A binder for this bacterial peptidyl-prolyl cis-trans isomerase faces a mixed chemical problem: the site combines greasy side chains, exposed backbone and charged groups, and any polar atom stripped of water needs a new partner. All structures and effects on binding here are computed, not measured, and may be mistaken.

Target sequence: MPPLQDNTVVILSYIGKLDNGEIFQKIDVEAPIKATLGSSELPPMVEEAVRNMTPGESTSVRVPPEEGFGPRQKILLQEIENKEFIERVKPKPGMIITLNAQKDGAEEPVPVPATIMEINGDTVLVDYNHPLAGHHLTYDVTLIAVE

Starting minibinder, 94 residues: MSKLKITIILMDPDFIKDVLKFKSAKSFVKKHGKLLKEQVELILDYLGNDEEEKEVIEFLKEFLKKPDDFNSYQIQRLTKIIFYYIALFLFENQ

Computed backbone of the complex, before any changes:
């Protein structure tokens, strides 16, 4: 059977899961995605699976970090020595905050979302990785219709 | 990288939690749209007319033009771009 081609419109639902079973995205059949193949409107590996499906078919697509949100990068784990920050914020591991970070020489600070990892004395370990970075993603996909 | 000066901003405290898990693209854009717009505009200013980043630039411009037309995957892709370029912006001065 020939795969569905670029510019084909598909109607689908999916559930995106992490390895721990947590659902990070749910597209219900009652409010499905309408997407045009070849237009970057679906996760790439889901789009490729959909090209080989028929209406009513379901499949499970496992996406490694390299094809998802990338690996977790050690350089994005930064130690920040700032006693005032610790005294004012009283950060705890797992706390999610937005920081106003200004590098040397920059005119304007940049709002940076981050996760607190550890606190050691006057030093805080901060994680700037995307929260889905480093995860395998599993998409349970159902093709509802082809238009 | 020499030293980051950290100043606390009162911003939406749920942004990263919602990036990890959100119910719908519309609700995410309604709740976080101001922050998204600011971050996208900063990234576009940083990228300028970089031909190697043409696809990213077009995607970001389309978000600014019609943010309510983005589906849930496109919003997730937007957050991936935002996190990547903000990190690059912070660590660029080698």
């Amino acid at each position: 059977m020939p795969p569905l081609q670029d510019n084909t419109v598909v109607i689908l639902s999916y559930i995106g899961k992490l390895d721990n079973g947590e659902i990070f995205q749910k597209i219900d059949v009652e409010a499905p995605i309408k997407a045009t193949l070849g237009s970057s409107e679906l996760p790439p590996m889901v789009e490729e699976a959909v090209r080989n499906m028929t209406p009513g078919e379901s499949t499970s697509v496992r996406v490694p970090p390299e094809e998802g949100f990338g690996p977790r990068q050690k350089i994005l784990l930064q130690e920040i020595e700032n006693k005032e920050f610790i005294e004012r914020v009283k950060p705890k591991p797992g706390m999610i905050i937005t920081l106003n970070a200004q590098k040397d020489g920059a005119e304007e600070p940049v709002p940076v979302p981050a996760t607190i990892m550890e606190i050691n004395g006057d030093t805080v370990l901060v994680d700037y990785n995307h929260p889905l970075a480093g995860h395998h993603l599993t998409y349970d996909v159902t093709l509802i219709a082809v238009e | 990288m020499s030293k980051l000066k950290i100043t606390i901003i009162l911003m939406d405290p749920d942004f990263i939690k919602d990036v990890l898990k959100f119910k719908s693209a519309k609700s995410f854009v309604k709740k976080h749209g101001k922050l998204l717009k600011e971050q996208v505009e900063l990234i576009l200013d940083y990228l300028g007319n970089d031909e190697e980043e043409k696809e990213v630039i077009e995607f970001l411009k389309e978000f600014l033009k019609k943010p309510d037309d983005f589906n849930s995957y496109q919003i997730q892709r937007l957050t991936k771009i935002i996190f990547y370029y903000i990190a690059l912006f912070l660590f660029e001065n080698q």

Each mutant alters the binder that is the running best, and its mutations carry forward only if it ranks higher.

## Mutant 1

What follows from Lys5 to Arg, Tyr73 to Ala and Leu90 to Tyr? The mutant ranks lower, with no reliable model of the complex. Previously, Lys5 paired backbones with target Gln102, Tyr73 covered target Glu41, Leu42 and Pro43, and Leu90 touched target Val112. Losing the ring at 73 may matter, but no mutation is isolated.

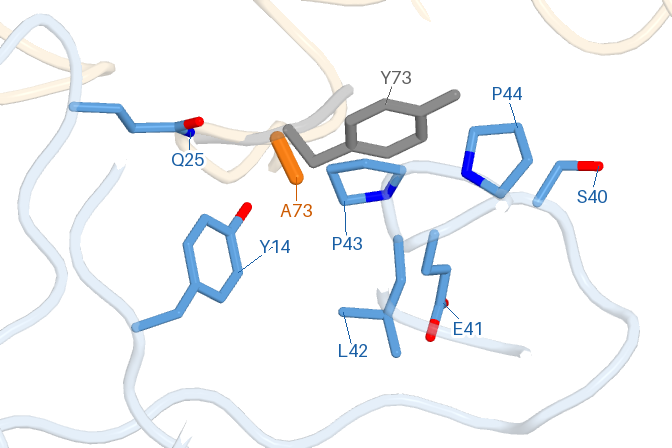
Tyr73 (gray) to Ala (orange), near target Glu41, Leu42 and Pro43 (blue). Throughout, dashed lines are the polar contacts of just the one model drawn; some don't hold up in repeat predictions, and the text doesn't count them.

## Mutant 2

How do Leu20 to Trp, Thr79 to Tyr and Leu90 to Glu fare? Predicted binding is greatly reduced, and the binder cannot be placed with confidence. Leu20 lay against target Pro131 and Leu132, and Thr79 hydrogen-bonded to target His130. Large rings may crowd that loop, while glutamate may suit the target's nonpolar Val112 poorly.

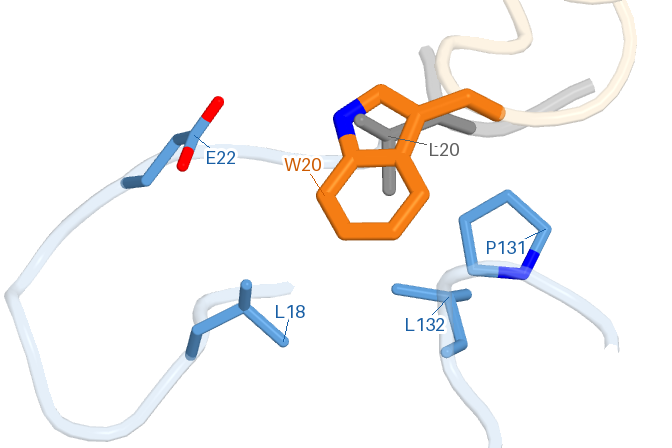
Leu20 to Trp, near target Pro131 and Leu132.

## Mutant 3

What does the charge reversal Lys80 to Glu do? Predicted affinity is lower. Glutamate still touches target Phe69 but loses the hydrogen bond to the backbone of target Gly68, probably because lysine can donate to a carbonyl and glutamate cannot.

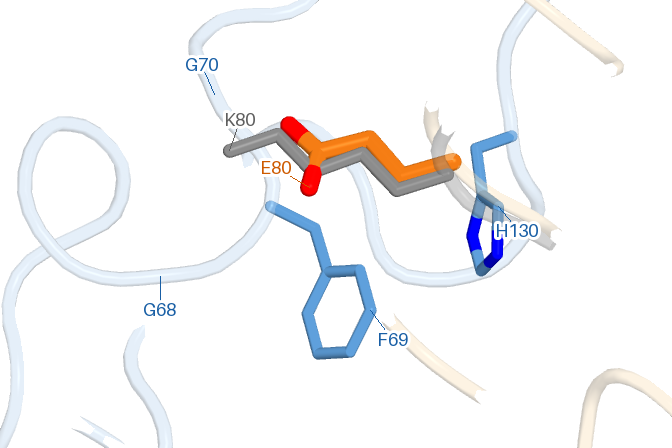
Lys80 to Glu, beside target Gly68 and Phe69.

## Mutant 4

What comes of Leu20 to Ile? It ranks higher and becomes the running best. Isoleucine keeps target Pro131 and releases Leu132, while binder Ile9 gains a backbone hydrogen bond to target Thr98. The altered branching may let the binder settle differently.

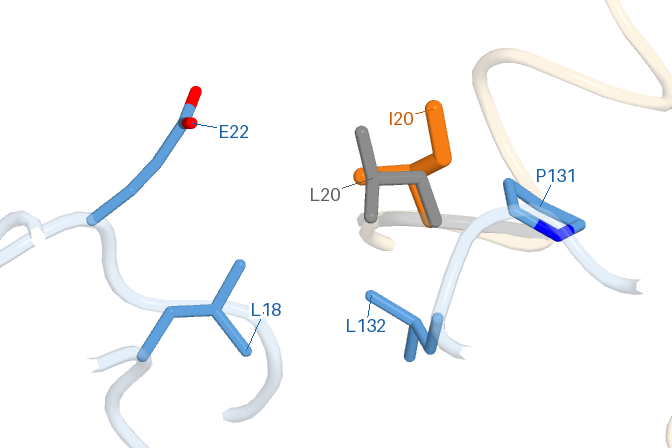
Leu20 to Ile, near target Pro131 and Leu132.

## Mutant 5

How does the binder's first strand respond to Leu4 to Gln? The mutant is predicted to bind worse. Leucine touched target Ala101, whereas glutamine lies against target Lys103. A nonpolar side chain may better suit the hydrocarbon portions of both.

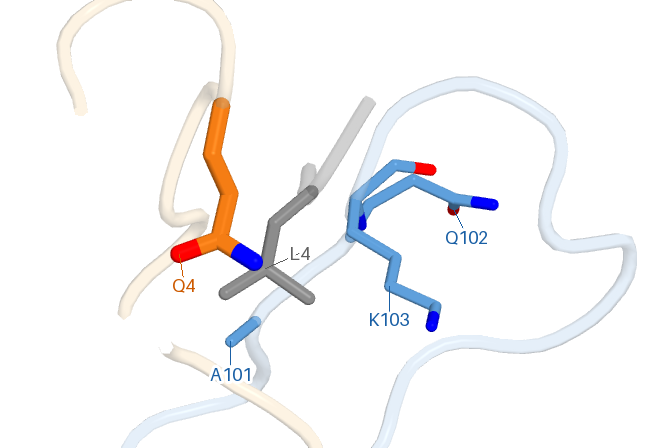
Leu4 to Gln, with target Ala101 and Lys103.

## Mutant 6

What about Phe83 to Trp, in the binder's fourth helix? It comes out behind in the prediction. Tryptophan retains target Pro113, His130 and Pro131 and adds hydrogen bonds to the target backbone at Tyr128 and Asn129. However, binder Ile8 and Leu10 lose target Ile97, suggesting that the larger ring disturbs packing elsewhere.

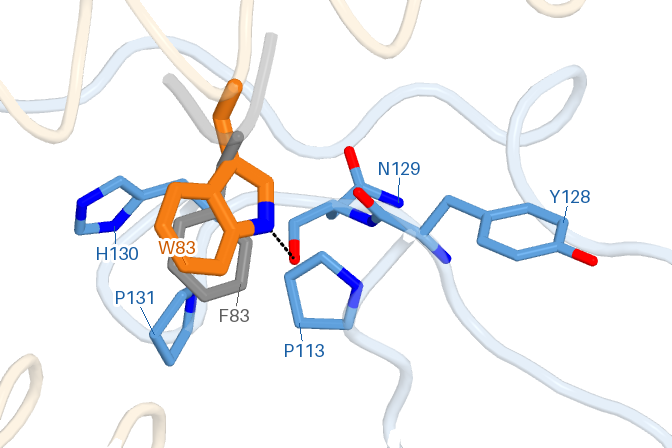
Phe83 to Trp, among target Pro113 and Tyr128 through Pro131.

## Mutant 7

What happens with Ile9 to Gly and Asn71 to Ser? Predicted binding is greatly improved, and both are kept. Gly9 gives up packing against target Asn100 but stays paired with target Thr98. Ser71 keeps the bond to the backbone of target Glu41 and shifts its packing there from target Ile33. Binder Met11 and Tyr73 gain contacts, so smaller side chains may allow closer seating, though neither mutation can be credited alone.

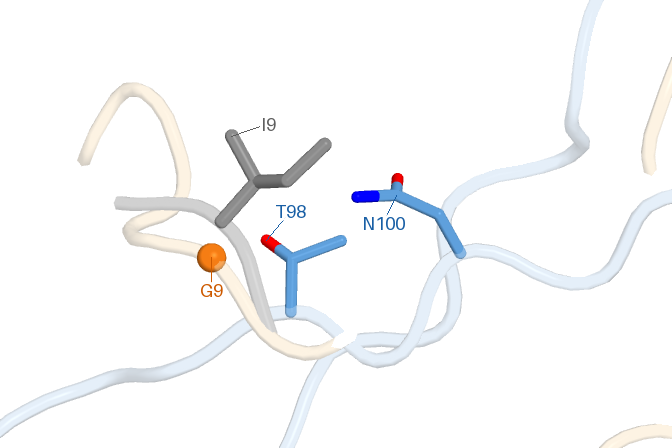
Ile9 to Gly, opposite target Thr98 and Asn100.

## Mutant 8

Where do Glu38 to Lys, Leu90 to Val and Phe91 to Ile lead? Predicted affinity is higher, giving a new running best. Lys38, in the second helix, forms a salt bridge with target Glu108, which glutamate would probably repel. Val90 keeps target Val112 and trades Tyr128 for Leu99, while Ile91 preserves phenylalanine's partners. The charge pairing is a plausible cause, untested alone.

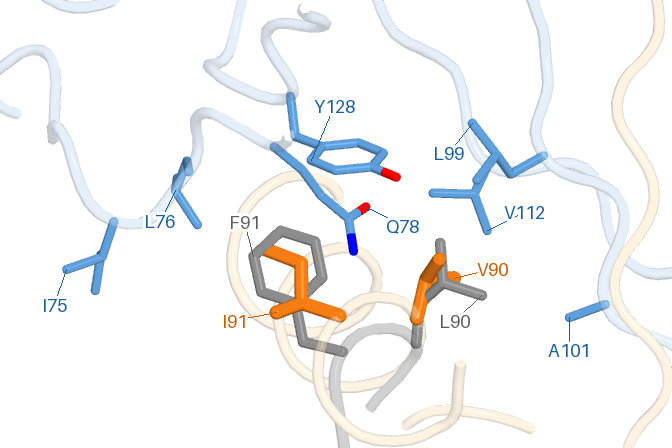
Phe91 to Ile and Leu90 to Val, among target Leu76, Leu99, Val112 and Tyr128.

## Mutant 9

How do Phe83 to Ile, Leu88 to Trp and Val90 to Ile compare? Together they rank lower. Trp88 rests more fully on target Ile75 and Leu76, but Ile83 loses target Pro113 and Pro131, and Ile90 loses target Val112. Those losses may outweigh the gain.

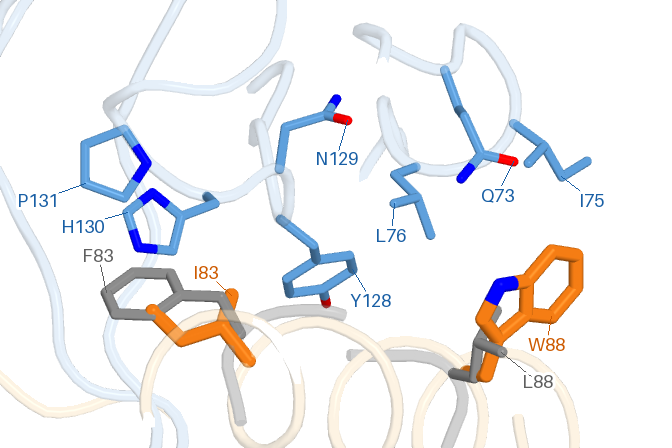
Phe83 to Ile and Leu88 to Trp, with target Ile75, Leu76 and His130.

## Mutant 10

What results from Asp14 to Ser, Ser72 to Asp, Ile86 to Gly and Phe89 to Ile? The mutant comes out ahead in the prediction, and all four carry forward. Asp72 hydrogen-bonds to target Gln25, which serine only grazed, and binder Phe22 pairs backbones with target Phe24. These bonds may explain the gain, since Gly86 largely releases target Val112, and Ser14 and Ile89 have no lasting target partner.

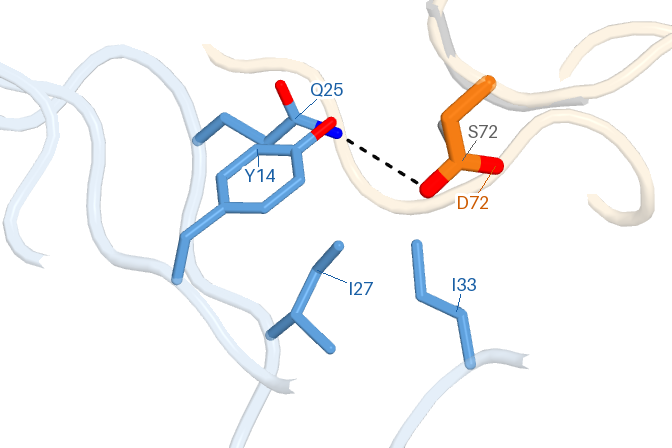
Ser72 to Asp, beside target Gln25.

## Mutant 11

What do Lys5 to Asn, Gln39 to Asn and Tyr73 to Lys do? Predicted binding is reduced. Both asparagines preserve the earlier contacts. Lys73 bonds to the backbone of target Ser40 but abandons Leu42, Pro43 and Pro44, making that uncovered nonpolar patch the likeliest cost.

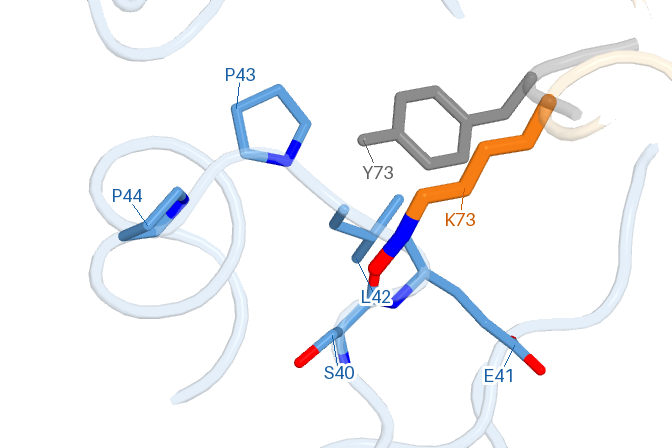
Tyr73 to Lys, along target Ser40 through Pro44.

## Mutant 12

What is the effect of Ile6 to Trp, Thr7 to Ala, Gly9 to Thr and Gly86 to Trp? This combination is predicted to bind worse. Strand pairing survives, Thr9 hydrogen-bonds to target Asn100, and Trp86 reaches target Ala101, Val110 and Val112. Binder Gln74, Lys80 and Gln94 lose contacts, perhaps because the added bulk shifts the fourth helix.

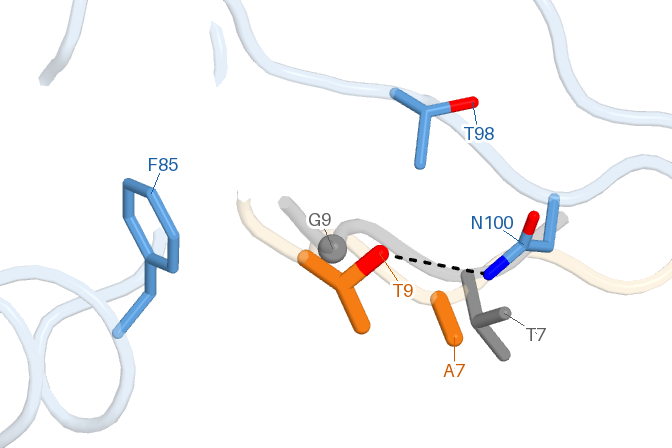
Gly9 to Thr and Thr7 to Ala, opposite target Thr98 and Asn100.

## Mutant 13

How does the binder take Lys5 to Tyr, Phe22 to Ile and Leu35 to Ala? Predicted binding is essentially unchanged. Tyr5 adds contact with target Asp104, and Ala35 loses target Pro111. Positions 5 and 22 keep their backbone hydrogen bonds, which need no particular side chain.

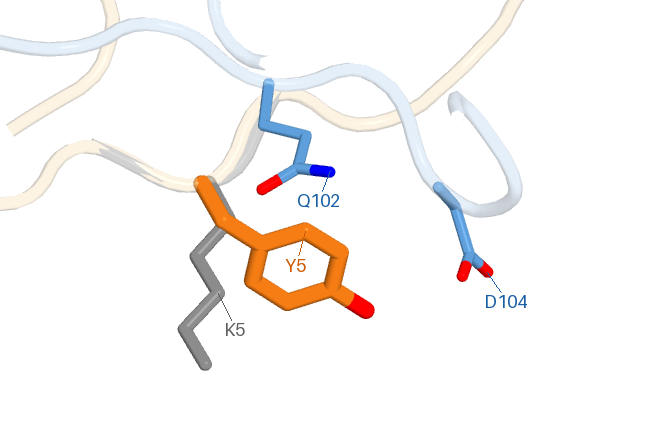
Lys5 to Tyr, near target Gln102 and Asp104.

## Mutant 14

What does the added hydroxyl of Phe15 to Tyr do? The mutant ranks about level. The ring's contact with target Pro113 weakens, and binder Phe22 and Asp72 lose hydrogen bonds, while Met11 and Lys21 gain packing, possibly in compensation.

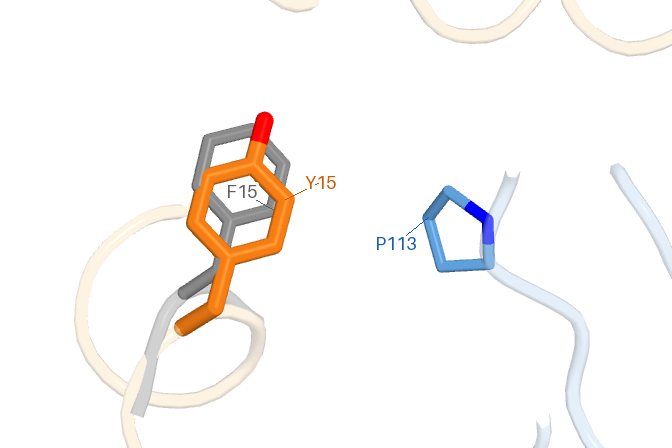
Phe15 to Tyr, beside target Pro113.

## Mutant 15

What of Met11 to Thr, Asp45 to Tyr, Tyr84 to Asn and Gly86 to Val? Predicted affinity hardly moves. Thr11 hydrogen-bonds to target Thr98 and Val86 meets target Val112, but Tyr45 forfeits the salt bridge to target Lys103. Asn84 exchanges packing against target Leu76 for a bond to target Gln73. These trades may cancel.

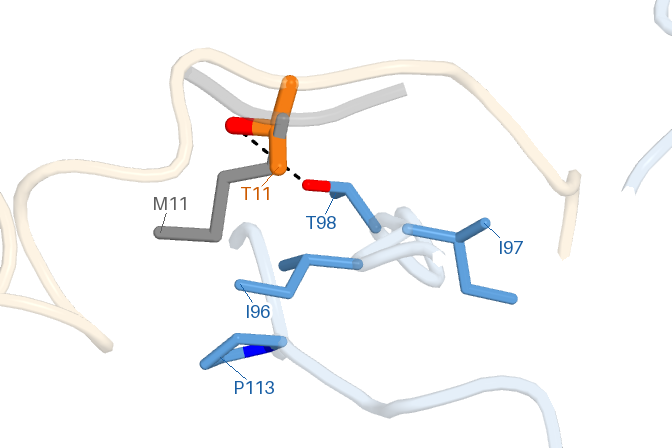
Met11 to Thr, with target Ile96, Ile97 and Thr98.

## Mutant 16

Where do Ile8 to Leu, Phe22 to Leu and Ile91 to Val land? They come out roughly even in the prediction. Leu8 swaps target Ile97 for Ile80 and Asn82, Leu22 keeps its backbone pairing, and Val91 holds target Tyr128 without Leu76. These positions appear to tolerate similar nonpolar residues.

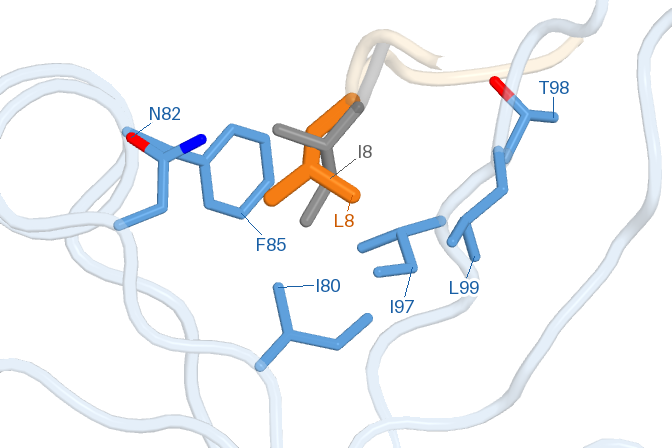
Ile8 to Leu, among target Ile80, Phe85 and Leu99.

## Mutant 17

How do Leu4 to Phe and Phe83 to Met perform? The ranking is about the same. Phe4 touches target Lys103, as leucine does in the running best. Met83 loses target Pro113 but retains His130 and Pro131, which may suffice.

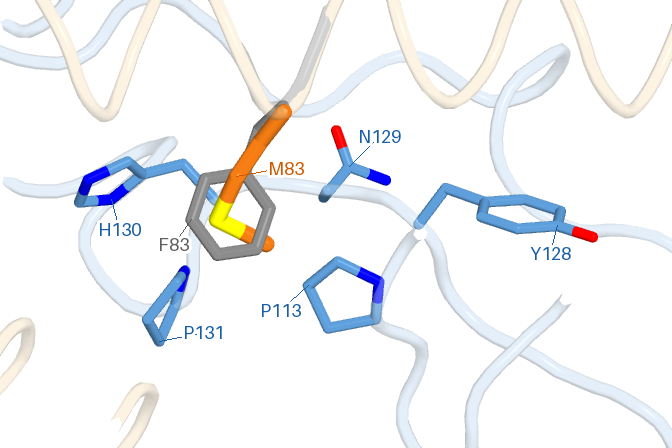
Phe83 to Met, near target Pro113, His130 and Pro131.

## Mutant 18

What follows from Lys5 to Ser, Leu10 to Lys, Phe22 to Leu and Tyr73 to Leu? Predicted binding stays much the same. Backbone pairing persists at 5 and 22, and Lys10 keeps target Val89 but not Phe85. Leu73 still covers target Glu41, Leu42 and Pro43, suggesting that this patch needs no aromatic ring.

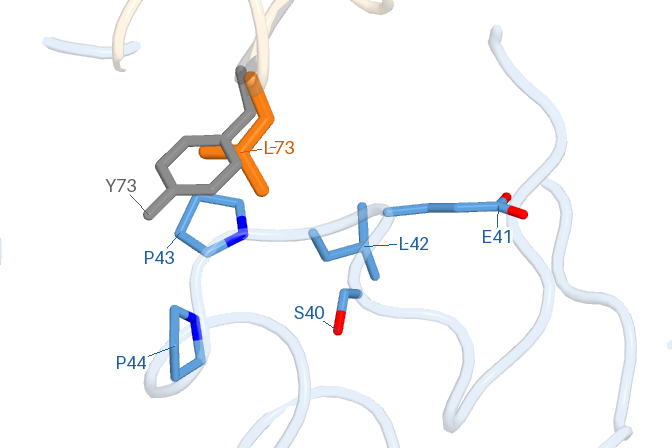
Tyr73 to Leu, along target Ser40 through Pro44.

## What the predictions favor

Mutant 10 is the best overall and ranks far above the start. It combines its own mutations with those of mutants 4, 7 and 8.

Its sequence: MSKLKITIGLMDPSFIKDVIKFKSAKSFVKKHGKLLKKQVELILDYLGNDEEEKEVIEFLKEFLKKPDDFSDYQIQRLTKIIFYYGALIVIENQ

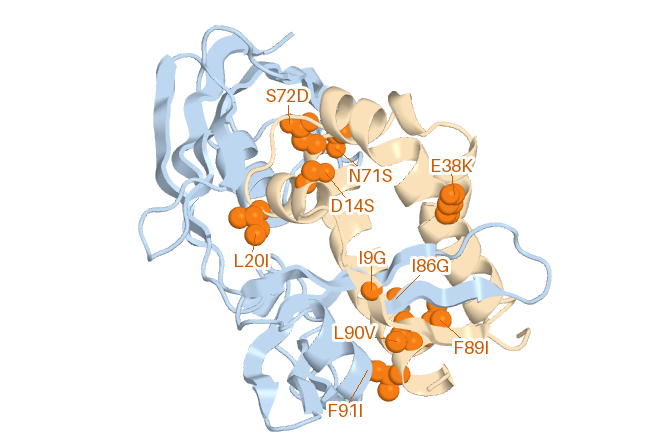
The final complex, with the target pale blue, the binder pale orange and side chains that differ from the start as orange spheres.

The predictions favor a binder strand whose positions 5, 7 and 9 pair with the target backbone at Gln102, Asn100 and Thr98, with glycine at 9 and nonpolar residues at 4, 6 and 8. They also favor hydrophobic cover for the target's prolines: tyrosine or leucine at 73 over Pro43, and isoleucine at 20 with phenylalanine or methionine at 83 around Pro131. Modest aliphatic residues suit 90 and 91.

The favored polar contacts join binder Lys80 to the backbone of target Gly68, binder Lys38 to target Glu108, binder Asp72 to target Gln25, and binder Thr79 to target His130, though only Lys80 is tested alone.

Single mutations argue against glutamate at 80, glutamine at 4 and tryptophan at 83. Less certainly, because they come in combinations, the predictions disfavor alanine or lysine at 73 and large aromatic rings at 6, 20, 79, 86 and 90.